Engineer: The surface this minibinder covers on an S-protein homolog from Linum is mostly strands and loops, with a helical stretch near the N-terminus.
The target is MRKQQLFLAALTMIIILHARRATSSGRMVDVKNELSHKILIAHCGSKDDDLEGHVVLVGSSLRWGFGAVRDTLYWCNMAVEDRRLSFTAYDGNDRHISRHDVSWAVRDDGAHLLNRDGSEEQSYRREWSNNNG
The starting binder is MSEEELEEKLEELVEEFQETFEEYKEVDKPVWKVEKKMADDKKENKEELQKEHNKLMKELKKLFKKLAKLADKIQEVVKELAQ

Backbone model:
Amino acid sequence: MRKQQLFLAALTMIIILHARRATSSGRMVDVKNELSHKILIAHCGSKDDDLEGHVVLVGSSLRWGFGAVRDTLYWCNMAVEDRRLSFTAYDGNDRHISRHDVSWAVRDDGAHLLNRDGSEEQSYRREWSNNNG
Amino acid sequence: MSEEELEEKLEELVEEFQETFEEYKEVDKPVWKVEKKMADDKKENKEELQKEHNKLMKELKKLFKKLAKLADKIQEVVKELAQ
Repeated sequence: MRKQQLFLAALTMIIILHARRATSSGRMVDVKNELSHKILIAHCGSKDDDLEGHVVLVGSSLRWGFGAVRDTLYWCNMAVEDRRLSFTAYDGNDRHISRHDVSWAVRDDGAHLLNRDGSEEQSYRREWSNNNG
Repeated sequence: MSEEELEEKLEELVEEFQETFEEYKEVDKPVWKVEKKMADDKKENKEELQKEHNKLMKELKKLFKKLAKLADKIQEVVKELAQ
């Protein structure tokens, strides 16, 4: 096995980099790890497209593109230790999460939908599951 | 450390990370299965499902911590190699 291939494999597994074309022909979803100090395990998918689990470092993103269809739906499951969070990351029938670029920030208090200017869509905030008994 | 030593360390870390993440995914699958049954269900199996879930979550937590440590080490080595 070539060492360059091992280096690239490590970067791919730990830091999710999906090349984003500059064209306007598709949709992009970005889920960024903005936790204060922990890796994020992120598993997103649709009925036809399982992205599999990925380890996302603090400050890095799980990022993917797809062709736009009205019924497209991507869900995400996030894990940090024993805390879990599930949310709909893209929904072609919801104007706030069907934009050309949809950005989520996963933080210590939950998942946040961000606008292009960095402000938050407050009603889309999703909280971590409690460590309830 | 020399560049050669860093590359050897990176190879070892990546291999261990891959093995650990495969273990994590194999434990995560039954967690999903148990959670689906707990949500769907027959109350008759509730106690057994909860015990299985607790056991699996303990294992997931251990594997998560190991992955986090390996990821930190890999990132450090990659950063040094990029200098």

Analyst: The binder's two helices lie across hydrophobic target residues such as I39, I41 and V55, and reach the polar N77, D82 and R84. All structures and outcomes here are computed, not measured. Each candidate is compared with the reference, the best design so far.

Engineer: What does F21Y/L60Y do?

Analyst: Computed binding goes down. Binder F21 sits against target I41, G53, H54 and V55, while L60 grazes target R84. The candidate has no reliable pose, so a poorly accommodated hydroxyl at 21 is only one possible cause.

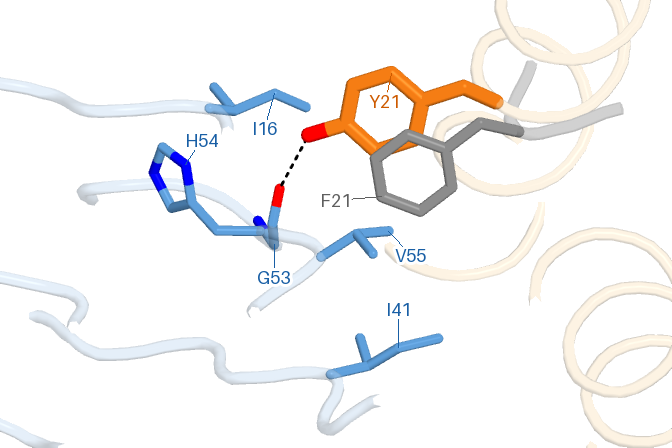
F21Y beside target I41, G53, H54 and V55, with the old side chain gray, the new one orange and target residues blue. In every panel, a dashed line is a polar contact in that particular model; only those that persist from model to model count as bonds in the text.

Engineer: And F17Y/L67Q?

Analyst: It ranks far worse. Binder F17 rests on target M13 and V55, and L67 brushes target I39 and I41. Both substitutions bring polar groups to greasy surfaces, which may be costly, but the new placement is too uncertain to tell.

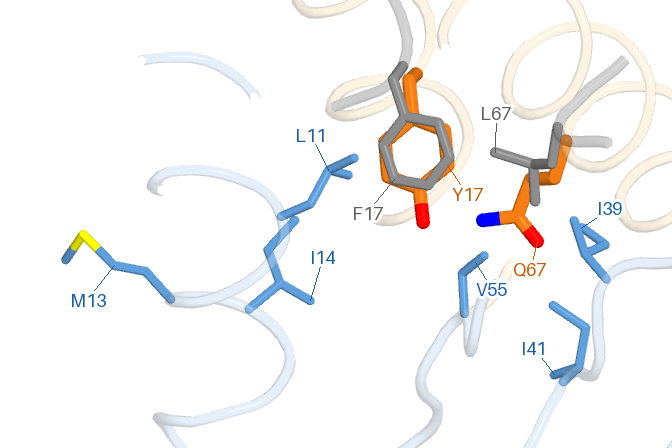
F17Y/L67Q with target M13, I39, I41 and V55.

Engineer: What about Q18M/L67Y?

Analyst: Predicted affinity decreases sharply, again without a dependable pose. Binder Q18 only skims target M13, and L67 is just as lightly engaged, so the old contacts do little to explain the drop.

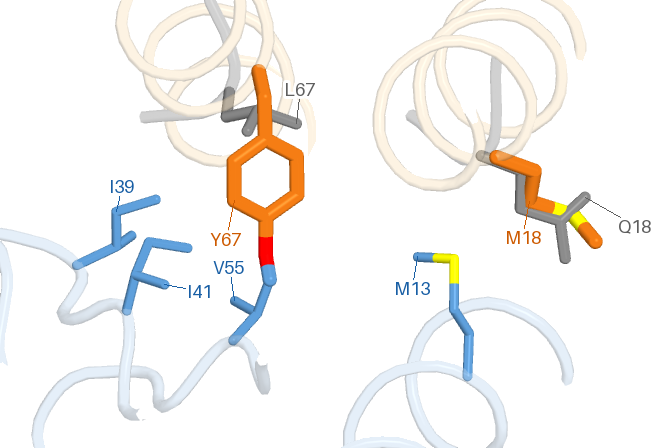
Q18M/L67Y with target M13, I39, I41 and V55.

Engineer: How does E22A/F64Y fare?

Analyst: It is predicted to bind far better and becomes the reference. Binder Y64 keeps the phenylalanine's packing on target I39, I41, V80 and E81, and its hydroxyl can account for a new hydrogen bond to the I39 backbone. Binder V31 also gains contact with target R84. Position 22 has no steady contact either way, so Y64 is the likelier cause, though it is not isolated.

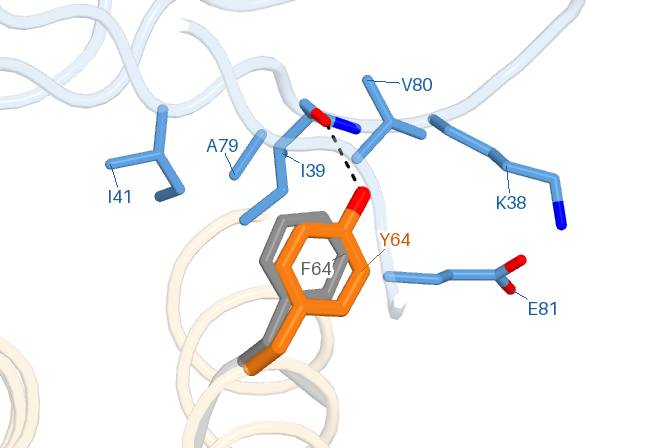
F64Y with target I39, I41, V80 and E81.

Engineer: What happens with Y24F/L67Y?

Analyst: The calculation strongly disfavors it. Binder F24 keeps target I41 and adds G53, and Y67 lies on target I39 and V55. But the pose shifts: although binder D28 and W32 find new contacts, F21 loses target I41 and G53, and F17 loses M13. The larger ring at 67 may be displacing established packing.

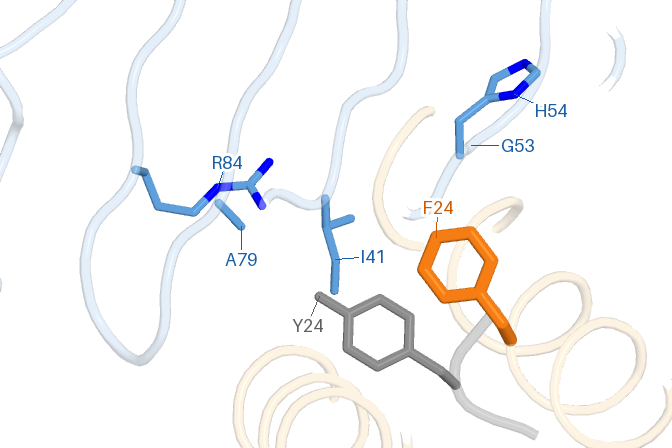
Y24F with target I41, G53 and H54.

Engineer: And L10F/L60K?

Analyst: Computed binding goes down a long way. Binder position 10 still contacts target F7, but K60 loses the leucine's faint touch on target R84. The pose moves, bringing binder W32 onto target H43 while breaking binder D28's salt bridge to R84 and contacts with target A10 and M13. Repulsion between lysine and arginine could contribute.

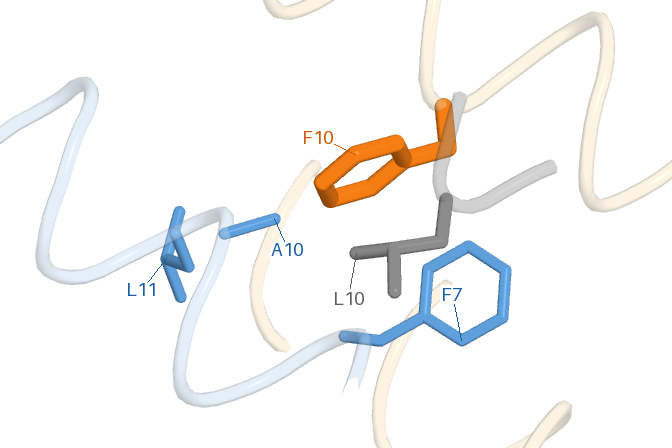
L10F with target F7, A10 and L11.

Engineer: What comes of V14E/W32E/A68S?

Analyst: It ranks about the same, so the reference stays. Binder E14 gives up the valine's contacts with target A10 and M13. E32 merely grazes target R84, where tryptophan lay against N77 and R84, and S68 keeps target I39. The lost packing seems dispensable, unless the effects cancel.

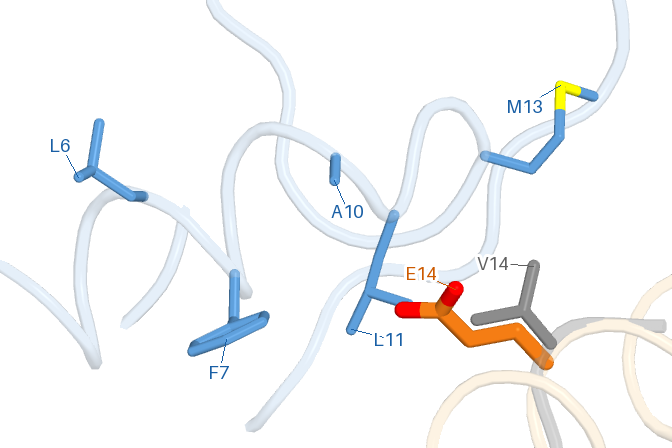
V14E with target A10 and M13.

Engineer: How about D28N/W32E/K61T?

Analyst: Predicted affinity increases, and all three substitutions are carried forward. Binder N28 replaces the salt bridge to target R84 with a hydrogen bond. E32 now packs against and hydrogen-bonds to target H43 and N77, and T61 settles on target D82, which the lysine hardly reached. The previous candidate's E32 lacks these bonds, so context seems to matter; removing the nearby negative charge at 28 may help.

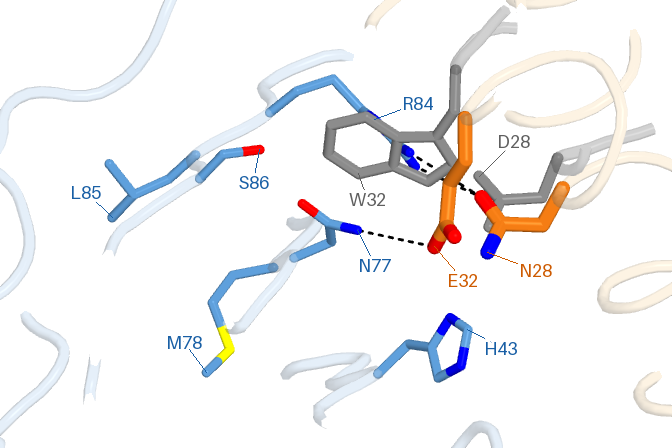
D28N/W32E with target H43, N77 and R84.

Engineer: What does E11W/E35W do?

Analyst: It is predicted to bind worse. Binder W11 reaches target F7, where glutamate only brushed M1 and L6. W35 lies on target R84 and S129 and hydrogen-bonds to S86, but cannot keep E35's salt bridge to R84. That charge pair may be worth more than the added surface.

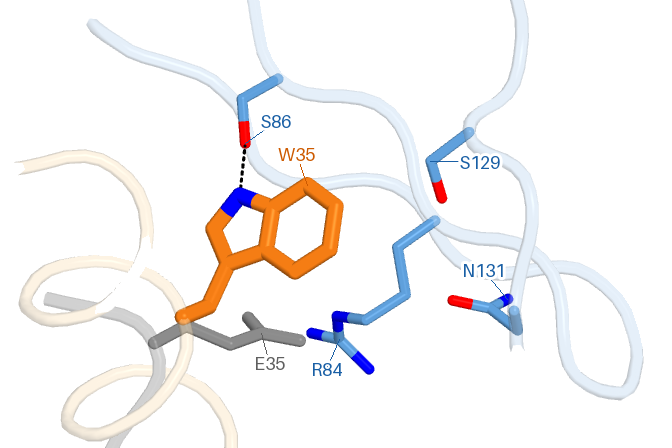
E35W with target R84, S86 and S129.

Engineer: And E35A/Q75E/V78P?

Analyst: This candidate ranks far worse. Binder A35 loses target R84 altogether, and E32 loses its hydrogen bond to target H43 and its packing on N77. Position 75 stays on target L57, while P78 gives up target F7. The salt bridge is missing again, but proline could also distort the second helix.

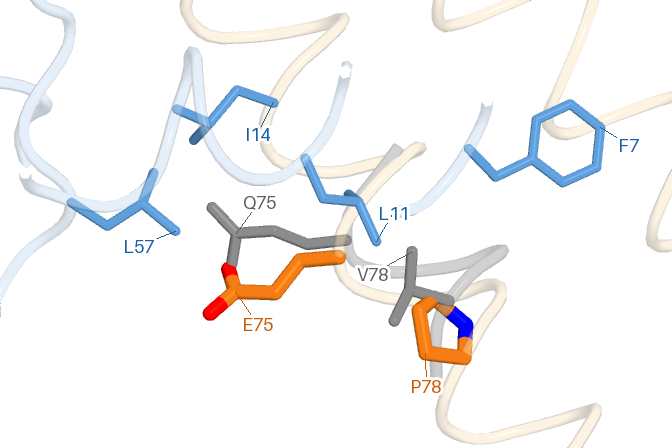
Q75E/V78P with target F7, L11 and L57.

Engineer: What about L67Y/A71W?

Analyst: Computed binding goes down steeply, with no trustworthy pose. In the reference, binder L67 lightly touches target I39 and I41, and A71 does the same with I39 and L57. Light contact need not mean room for large rings. Every candidate with Y67 ranks far worse, though each has another substitution too.

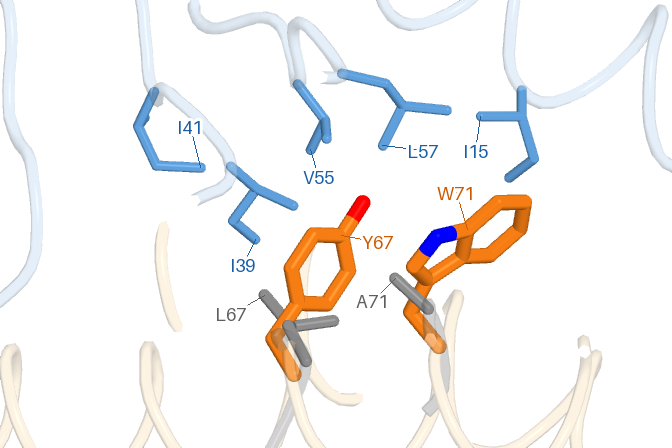
L67Y/A71W with target I39, I41, V55 and L57.

Engineer: How does M57S/Y64W/I74V come out?

Analyst: It is heavily disfavored by the calculation. Binder M57 rests on target D82 and R84, Y64 bonds to the target's I39 backbone, and I74 contacts target I14. Serine and valine offer less surface, and tryptophan is bulkier than tyrosine and lacks its hydroxyl. No convincing pose emerges to separate these possibilities.

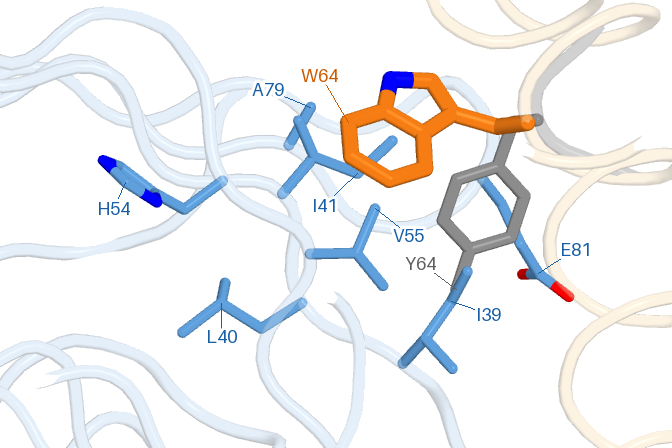
Y64W laid onto the reference pose, with target I39, I41, A79 and E81.

Engineer: And A71N/V78Q?

Analyst: It ranks better and becomes the reference. Binder N71 skims target I39 and L57 as alanine does. Q78 only grazes target F7 and L11, where valine sat against F7, and binder Q75 loses target L57. These contacts don't explain the gain.

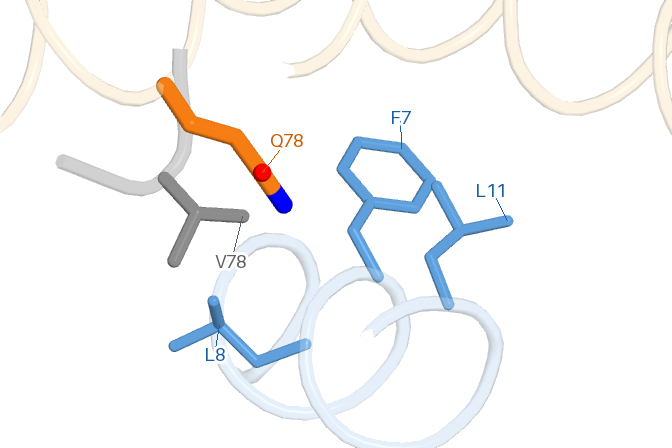
V78Q with target F7, L8 and L11.

Engineer: What happens with F21L/Y24E?

Analyst: Predicted affinity decreases greatly, and the pose becomes unreliable. The substitutions remove two binder rings that both cover target I41, with F21 also spanning G53 to V55. A smaller leucine and a charged glutamate probably cover that patch poorly.

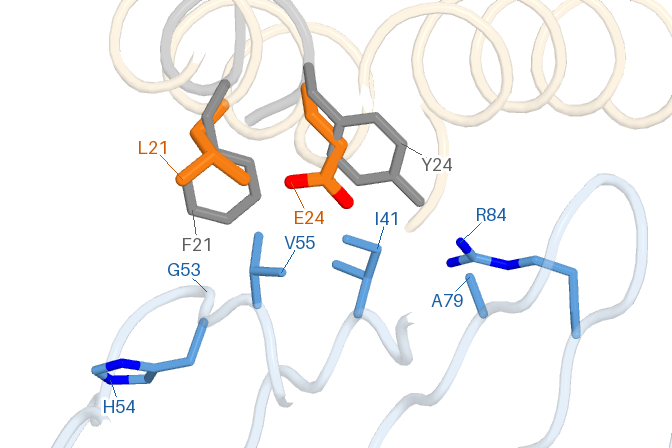
F21L/Y24E laid onto the reference pose, with target I41, G53, H54 and V55.

Engineer: What about V14I/A68S?

Analyst: Computed binding is essentially unchanged, and neither is kept. Binder I14 reaches target F7, whereas valine has no steady partner in this reference. S68 brushes target I39 just as alanine does. Both positions again appear tolerant.

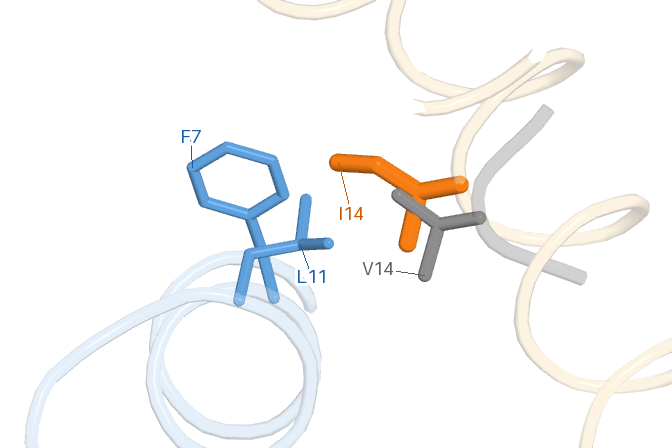
V14I with target F7 and L11.

Engineer: And K25M/I74M?

Analyst: It ranks about level with the reference, which stays. Binder M25 lies against target G53, where lysine grazes E52 and G53, and binder V31 picks up target R84. Position 74 has no steady contact either way. The extra packing brings no evident benefit.

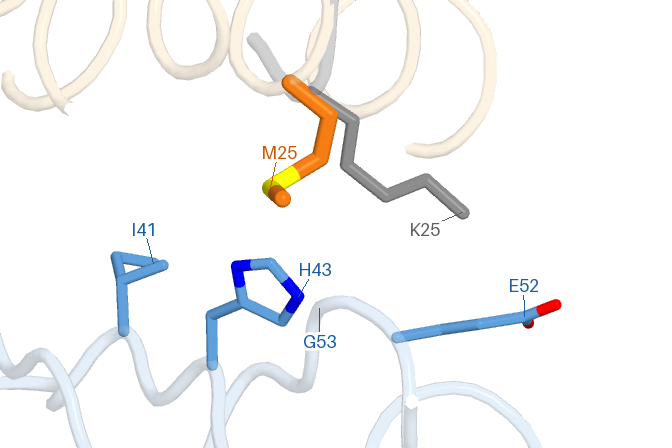
K25M with target E52 and G53.

Engineer: Which design is best overall?

Analyst: The one carrying E22A/D28N/W32E/K61T/F64Y/A71N/V78Q. It has a confidently modelled interface and is predicted to bind far better than the start.
Its sequence is MSEEELEEKLEELVEEFQETFAEYKEVNKPVEKVEKKMADDKKENKEELQKEHNKLMKELTKLYKKLAKLNDKIQEVQKELAQ

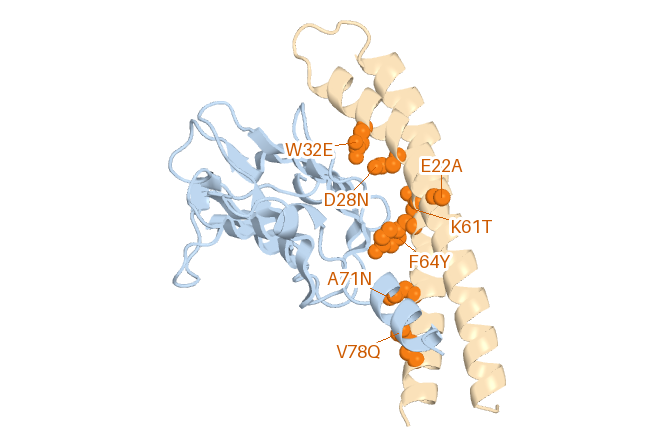
The final complex, with the target pale blue, the binder pale orange and side chains that differ from the start as orange spheres.

Engineer: So what does this target want from a binder?

Analyst: The predictions favor aromatic cover of the target's I39, I41 and V55 patch: phenylalanine at binder 17 and 21, and tyrosine at 24 and 64, with Y64 bonding to the target backbone. Beside it they favor polar partners, with binder E35 and N28 holding target R84, and E32 bonding to target H43 and N77. Binder M57 and T61 pack against target D82. Extra packing on the target's N-terminal helix shows no benefit.

Substitutions always come in groups here, so the cautions are inferences. The predictions argue against replacing those aromatics, removing the charge at binder 35, exchanging L60 or L67 for the larger or more polar residues tried, or putting proline in the second helix.